Scientist: The target is the PTS system mannose/fructose/sorbose family IIA subunit from Bacillaceae.

Target sequence: MLEFKNLKGVGIEMKAIVVTTHGTLCKGLLETAEMMVGHLENTFSLSLDGEGITKFSESMDKLITDLKNNYDEILILCDLKGGSPYNESMKHFLLNQDVVKVVAGVNLPMFVEVYIQLQSVSLDELHKLAIETGQQSISN

Starting minibinder: DEEFESESDKEEKKKERKELQEIHKKLREEKRELWEELRRSGDKEERKEIKKEMRIIKYLILFLFFLIMALQ

Structure prediction before any mutation:
């Protein structure tokens, strides 16, 4: 059953979302989204906590490597441009620009829209959608 | 003409909220089943249809969440 699922190149594309943030912001965001839309298939998180940047970098490397075994493309949503989660994510983007895309400034509407559209649009379209939705959701 | 809720109106909203919560649960189960079907599918056109169905059900689940919140 799982072997049948792993038939890459049969014209089937699968994307994953990674939400990575300083502290537990990613966990709170995903818990809230789960209340709204149920179990979050294809969604992963990584928190930069008090264990330090070296361990975080190793965890991110392992996560991205493992995801490439099961997914063709990855969209990474970070909290802060220029922070360690963002910089580590950008390293993976720069090494695999057709596989990985990165967005900073994640918010709940951005994540929910990305999650809904995840497998229905191209990675480039999803990247643009994330930015547009996130920005348009900020209002008075 | 003010908006005043009677005890009978509160009881009706509570029943409607429970009914919507059951539908919300069933839709989440259907989404899980669609995901399992997608994982097993190797046919390009079948996968495309399942992905479309999953997108639609995700929007329905989200919409229903807000309806349930409105009945609190």
């Amino acid at each position: 059953m799982l072997e049948f699922k792993n038939l890459k190149g049969v014209g089937i594309e699968m994307k994953a979302i990674v939400v990575t943030t300083h502290g537990t912001l990613c966990k709170g965001l995903l818990e809230t989204a789960e209340m709204m839309v149920g179990h979050l298939e294809n969604t992963f998180s990584l928190s930069l906590d008090g264990e330090g940047i070296t361990k975080f970098s190793e965890s991110m490397d392992k996560l991205i490597t493992d995801l490439k075994n099961n997914y063709d493309e990855i969209l990474i949503l970070c909290d802060l441009k220029g922070g360690s989660p963002y910089n580590e994510s950008m390293k993976h983007f720069l090494l695999n620009q057709d596989v990985v895309k990165v967005v900073a400034g994640v918010n709940l509407p951005m994540f929910v829209e990305v999650y809904i559209q995840l497998q229905s649009v191209s990675l480039d379209e999803l990247h643009k959608l994330a930015i547009e939705t996130g920005q348009q959701s900020i209002s008075n | 003409d003010e908006e005043f809720e009677s005890e009978s109106d509160k009881e009706e909203k509570k029943k409607e909220r429970k009914e919507l919560q059951e539908i919300h649960k069933k839709l989440r189960e259907e989404k899980r089943e669609l995901w399992e079907e997608l994982r097993r599918s190797g046919d390009k056109e079948e996968r495309k249809e399942i992905k479309k169905e999953m997108r639609i059900i995700k929007y329905l689940i989200l919409f229903l969440f807000f309806l349930i919140m409105a009945l609190q």

Colleague: Every structure and binding effect discussed here is a computed prediction, not a measurement.

Scientist: The first candidate combines R40I and F65M. The binder's Arg40, in helix 1, has no lasting target contact, while its Phe65, in helix 2, rests against the target's Met35 and Met36. Is the pair an upgrade?

Colleague: No, a large predicted downgrade, with no reliable placement on the target. Losing the aromatic ring may be the cause, but the two mutations can't be separated here.

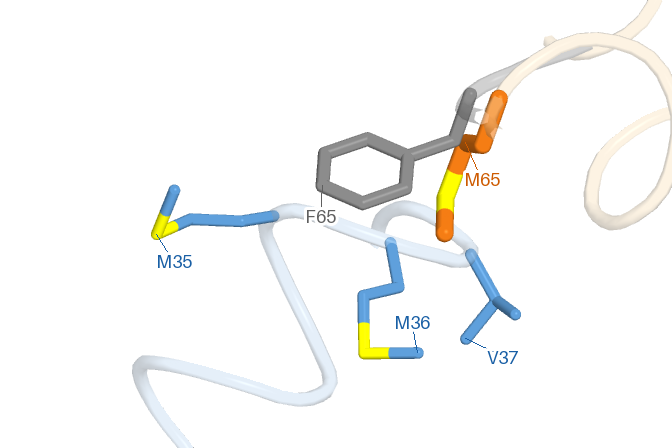
F65M laid onto the earlier pose near target Met35, Met36 and Val37, with the old side chain gray, the new one orange and target residues blue. The close-ups each come from a single predicted structure, whose polar contacts are dashed; the discussion ignores those that don't recur across predictions.

Scientist: F65L changes only that ring beside the target's methionines. Is this variant predicted to be the better binder?

Colleague: No, predicted far worse, again without a trustworthy pose. Leucine is hydrophobic too, so the methionines probably need phenylalanine's broad, flat face.

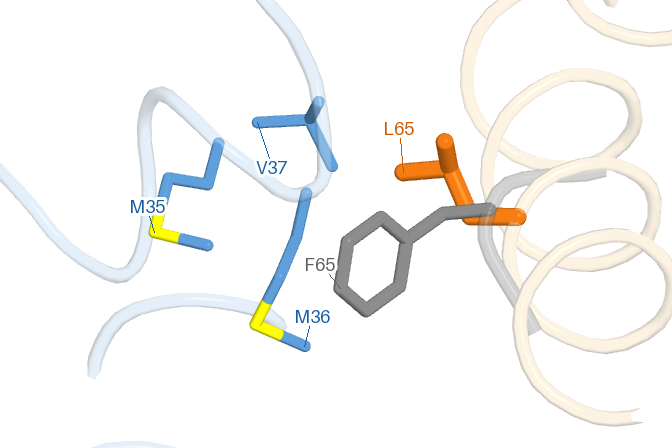
F65L laid onto the earlier pose, with target Met35, Met36 and Val37.

Scientist: In helix 1, the binder's Trp35 lies against target Met14, Glu41 and Asn42. How does W35Y affect the thermodynamic favourability of binding?

Colleague: It is predicted to go up, and W35Y joins the running best. Tyr35 gives up the Met14 contact but stays against Glu41 and Asn42, adding a hydrogen bond to Asn42. A smaller ring with a hydroxyl seems to suit this polar patch.

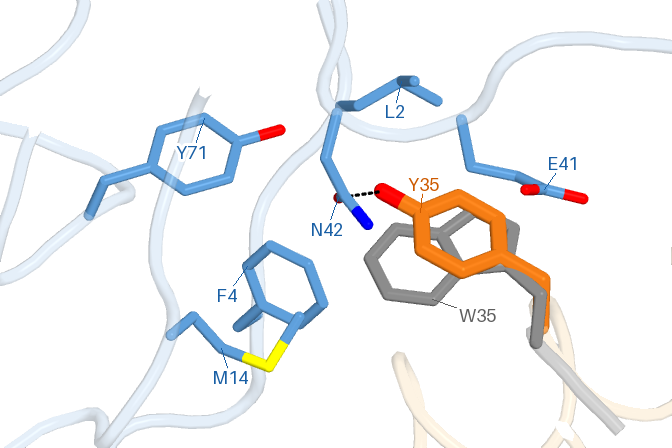
W35Y among target residues including Met14, Glu41 and Asn42.

Scientist: Tyr59, in the binder's helix 2, hydrogen-bonds to target Glu113 and Gln117 and touches Ile116. Is Y59R an upgrade?

Colleague: No, a predicted downgrade. Arg59 forms a salt bridge with Glu113 and keeps Ile116, and the binder's Arg47 gains a hydrogen bond to the target's Glu13 backbone. The Gln117 bond is gone, though, and in this design the gains apparently don't cover that loss.

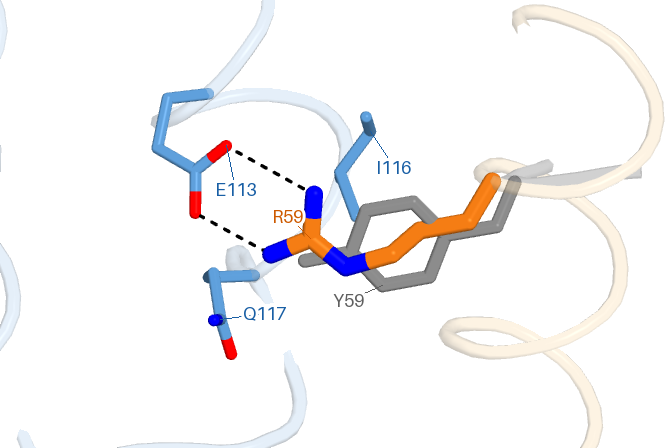
Y59R with target Glu113, Ile116 and Gln117.

Scientist: On the same helix, Arg55 leans against the target's Ser120. Is the R55V variant predicted to bind better?

Colleague: No, predicted worse. Val55 touches target Gln117 instead. The binder's Tyr35 and Leu38 pick up target Met14 and Gln119, and the hydrogen bond to the Glu13 backbone passes from binder Lys51 to Arg47. Arginine's reach or charge may matter, though the reshuffling obscures the cause.

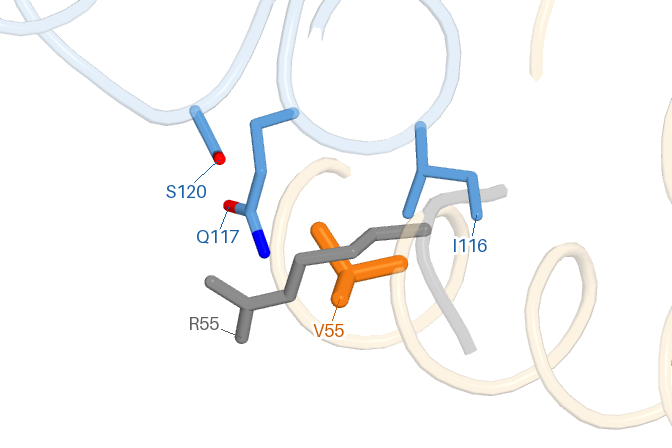
R55V with target Ile116, Gln117 and Ser120.

Scientist: The binder's Phe66, also in helix 2, sits against target Met36. What does F66K do to the favourability of binding?

Colleague: It drops sharply in the prediction, and no dependable pose emerges. Lysine probably brings a charge to a nonpolar spot, where shedding its water is costly.

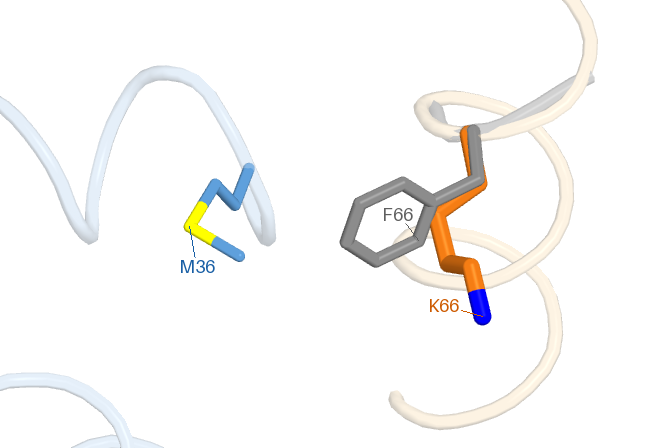
F66K laid onto the earlier pose, with target Met36.

Scientist: F65A trims the binder's ring at target Met35 and Met36 down to a methyl group. Is that an upgrade?

Colleague: No, a large predicted downgrade. Ala65 still touches Met36 but loses Met35. The binder's His24 gains a hydrogen bond to the Met36 backbone, which seems a poor trade for so much hydrophobic surface.

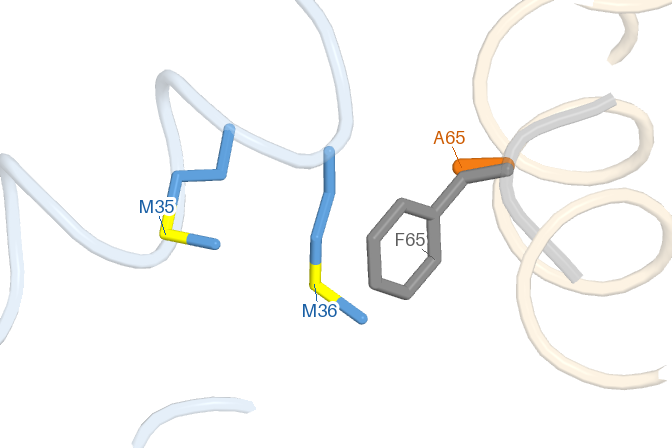
F65A with target Met35 and Met36.

Scientist: Now take K58R with F65Y. The binder's Lys58, in helix 2, hydrogen-bonds to the backbone of target Tyr115 and lies along Tyr115 and Ile116. Phe65 covers the two methionines. Is this variant predicted to be the better binder?

Colleague: No, predicted much worse, and its position on the target is uncertain. Both swaps look conservative, but one enlarges a charged tip and the other adds a hydroxyl at a nonpolar patch. Either could be responsible.

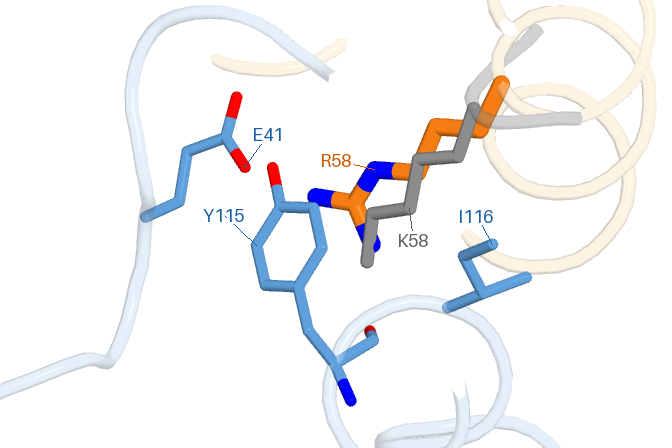
K58R from the double mutant laid onto the earlier pose, with target Glu41, Tyr115 and Ile116.

Scientist: How is favourability affected by K58R alone, replacing the lysine at target Tyr115 and Ile116?

Colleague: It is predicted to go down, though less than with the pair, which suggests F65Y adds harm of its own. Arg58 keeps lysine's contacts and adds a salt bridge to target Glu41 and a hydrogen bond to the Tyr115 side chain. Those contacts don't explain the decline.

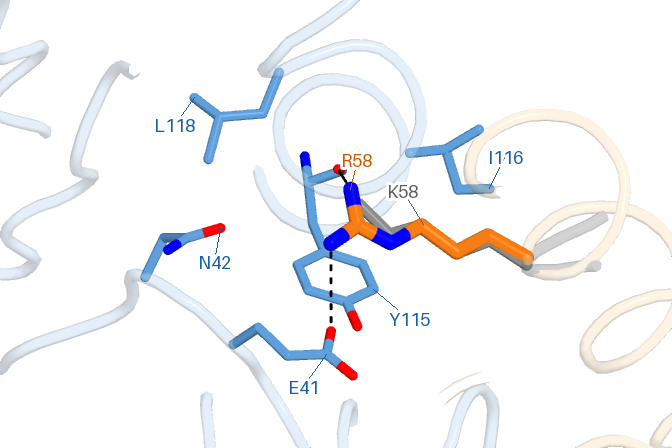
K58R among target residues including Glu41, Tyr115 and Ile116.

Scientist: Is K58W an upgrade, putting a large ring where the binder's lysine meets the Tyr115 backbone?

Colleague: No, a severe predicted downgrade, without a credible bound arrangement. Since arginine also falls short, I infer that the site prefers lysine's slender chain and compact charged tip.

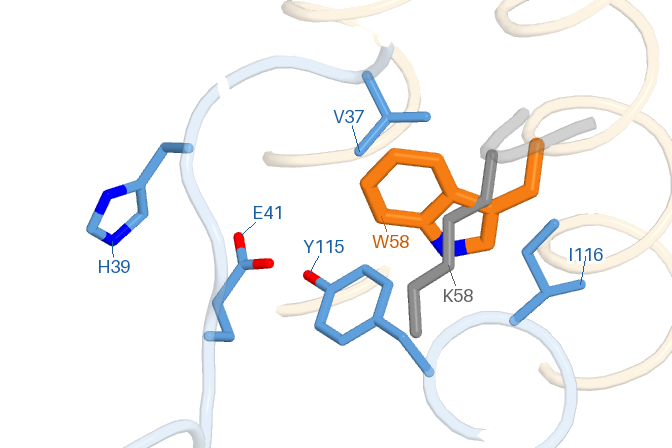
K58W with target Val37, His39, Glu41, Tyr115 and Ile116.

Scientist: Ser41, in the loop between the binder's helices, makes no consistent contact with the target. Is the S41Q variant predicted to bind better?

Colleague: No, predicted comparable, so the running best keeps serine. Gln41 doesn't engage the target either, which is presumably why little changes.

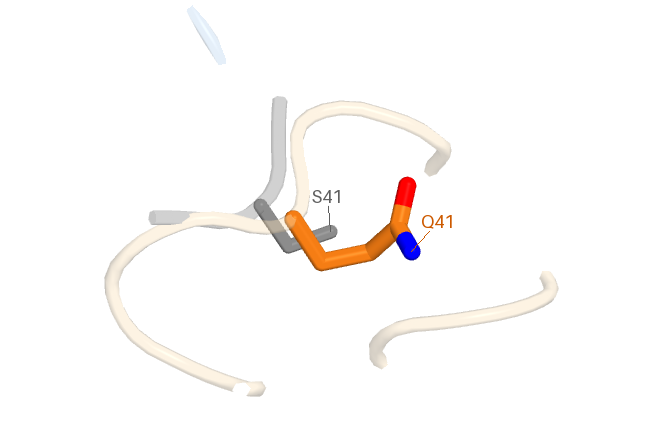
S41Q, with no target residue close enough to draw.

Scientist: R55E reverses the charge of the binder's arginine beside target Ser120. What happens to the favourability of binding?

Colleague: It falls steeply in the prediction. Glu55 hydrogen-bonds to Ser120, but the binder's pose shifts. Together with the valine result, this suggests that a long, positive side chain helps here and a negative one is especially disruptive.

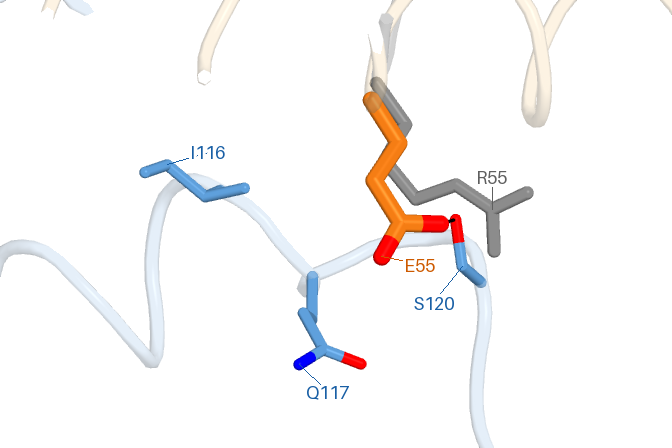
R55E with target Ile116, Gln117 and Ser120.

Scientist: Leu64, in the binder's helix 2, has no persistent target contact. Is L64I an upgrade?

Colleague: Yes, a predicted upgrade, and the running best now carries W35Y and L64I. Ile64 also stays off the target, but the binder's His24 gains a hydrogen bond to the target's Met36 backbone. The branched side chain may adjust how the helices sit together, although the contacts don't establish that.

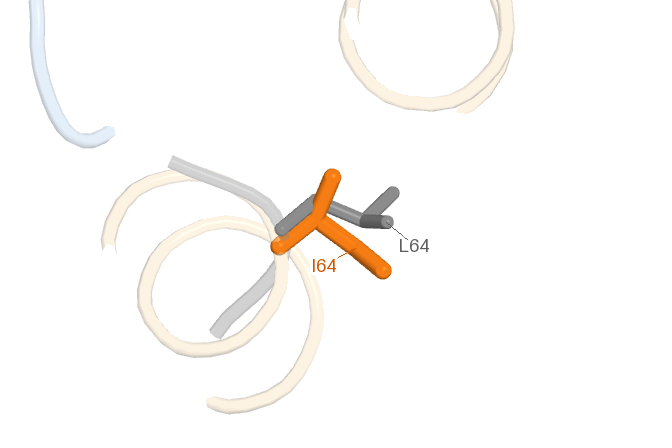
L64I, with no target residue near enough to show.

Scientist: The binder's Lys31, in helix 1, lies against target Glu41 and forms a salt bridge with it. It also hydrogen-bonds to Tyr115 and the His39 backbone. Is the K31A variant predicted to be the better binder?

Colleague: No, predicted far worse. Ala31 holds none of those contacts, and the binder's Lys58 loses its bond to the Tyr115 backbone too. Lys31 appears to anchor a polar network that supports both helices.

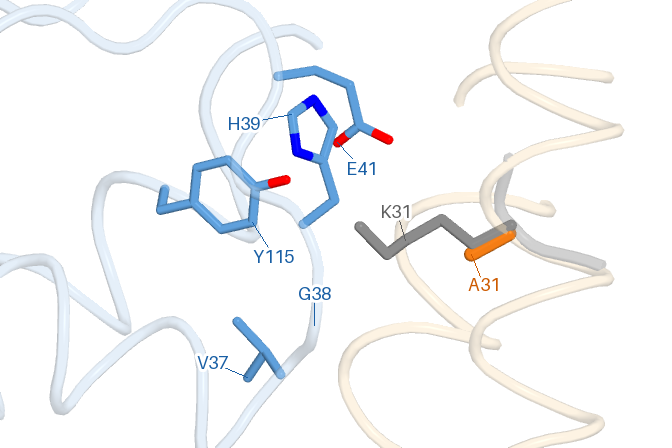
K31A with target Val37, Gly38, His39, Glu41 and Tyr115.

Scientist: Consider Y35A with K58E. The binder's Tyr35 touches target Glu41 and hydrogen-bonds to Asn42, while Lys58 meets Tyr115 and Ile116. How does favourability respond?

Colleague: It is predicted to drop a long way, with no convincing pose. Alanine removes the ring and its hydroxyl, while glutamate could repel target Glu41 and can't donate lysine's hydrogen bond. Their shares of the loss are unknown.

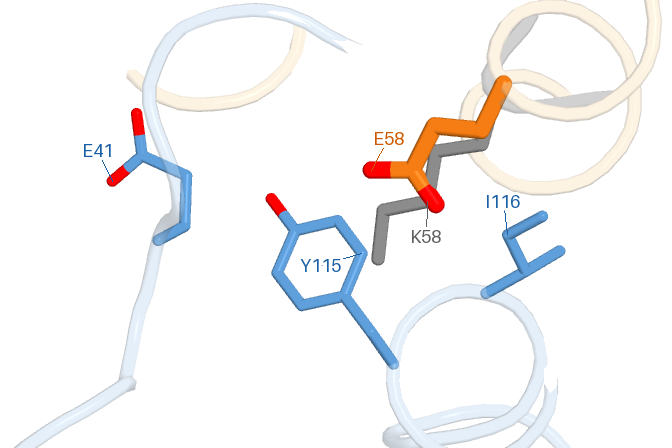
K58E from the double mutant, with target Glu41, Tyr115 and Ile116.

Scientist: Another candidate pairs R39V with Y59R. In the running best, Arg39 in helix 1 hydrogen-bonds to the target's Glu3 backbone. Tyr59 bonds to target Glu113 and Gln117 and touches Ile116. Is the combination an upgrade?

Colleague: Yes, a predicted upgrade, and both enter the running best. Val39 nestles against target Leu7, Arg59 forms a salt bridge with Glu113 while keeping Ile116, and the binder's Arg47 gains a hydrogen bond to the target's Gly11 backbone.

Valine offers a nonpolar contact and removes a positive charge that, in the starting design, sits near target Lys5. Y59R alone fares worse in an earlier design, so R39V may supply the benefit. But it is never tried alone, and the background now includes L64I, so the credit stays with the pair.

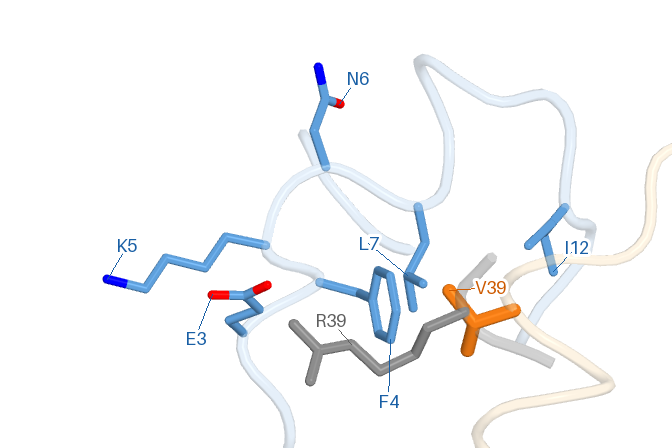
R39V among target residues including Glu3, Lys5, Leu7 and Ile12.

Scientist: Glu16, in the binder's helix 1, has no regular contact with the target. Is the E16L variant predicted to bind better?

Colleague: No, predicted about equal, and it isn't kept. Leu16 also stays clear of the target, so its hydrophobic surface likely has nothing there to cover.

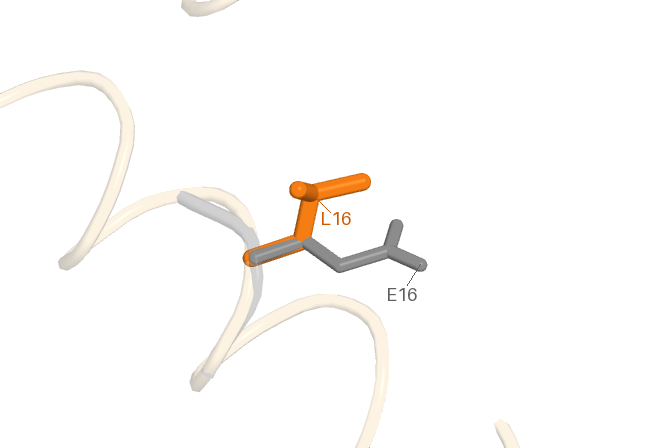
E16L, with no target residue within drawing range.

Scientist: Glu2, in the loop at the binder's N-terminus, also lacks a stable target contact. How does E2F affect the favourability of binding?

Colleague: It is essentially unaffected in the prediction, so glutamate stays. Phe2 finds no partner on the target, and the ring is probably too remote to matter.

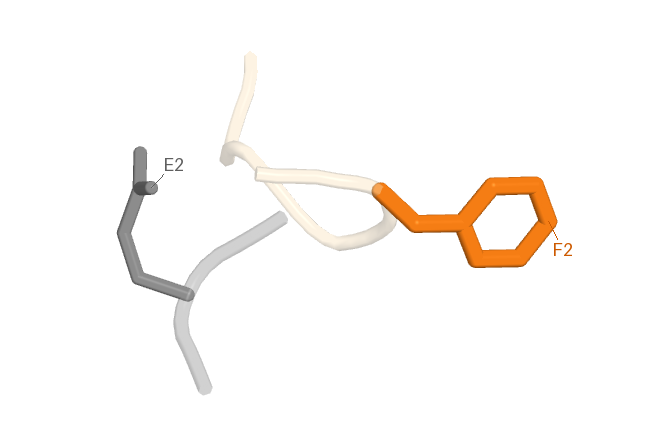
E2F with the old binder laid onto the new pose and no target residue close enough to draw.

Scientist: Which design comes out best overall?

Colleague: The one carrying W35Y, R39V, Y59R and L64I. It is predicted to bind far better than the start, and its interface is modelled with confidence.

Its sequence: DEEFESESDKEEKKKERKELQEIHKKLREEKRELYEELVRSGDKEERKEIKKEMRIIKRLILFIFFLIMALQ

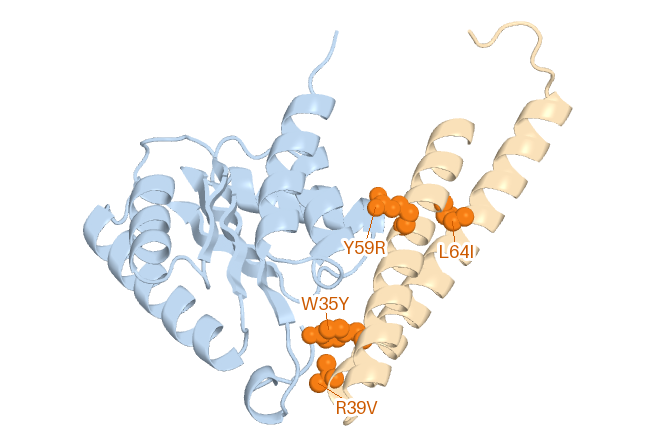
The whole final complex, with the target pale blue, the binder pale orange and the side chains that differ from the start as orange spheres.

Scientist: What does this target want from a binder?

Colleague: The predictions favor hydrophobic cover for the target's Met35, Met36 and Val37, supplied by the binder's Ile61, Leu62, Phe65 and Phe66. Every candidate that replaces either phenylalanine fares far worse.

Beside that patch, they favor lysines at binder positions 31 and 58, engaging the target's Glu41, Tyr115 and nearby backbone. Tyrosine suits position 35, where it bonds to target Asn42, and arginine suits position 55, by target Ser120. Valine at 39, against target Leu7, and arginine at 59, opposite target Glu113, are supported only as a pair. Isoleucine at 64 seems to help indirectly.

They argue against shrinking the binder's Phe65 or Lys31, putting lysine at 66, making 55 acidic or enlarging Lys58. The mutations tried at 2, 16 and 41, away from the target, offer no predicted gain, and an extra salt bridge or hydrogen bond isn't enough by itself to improve predicted binding.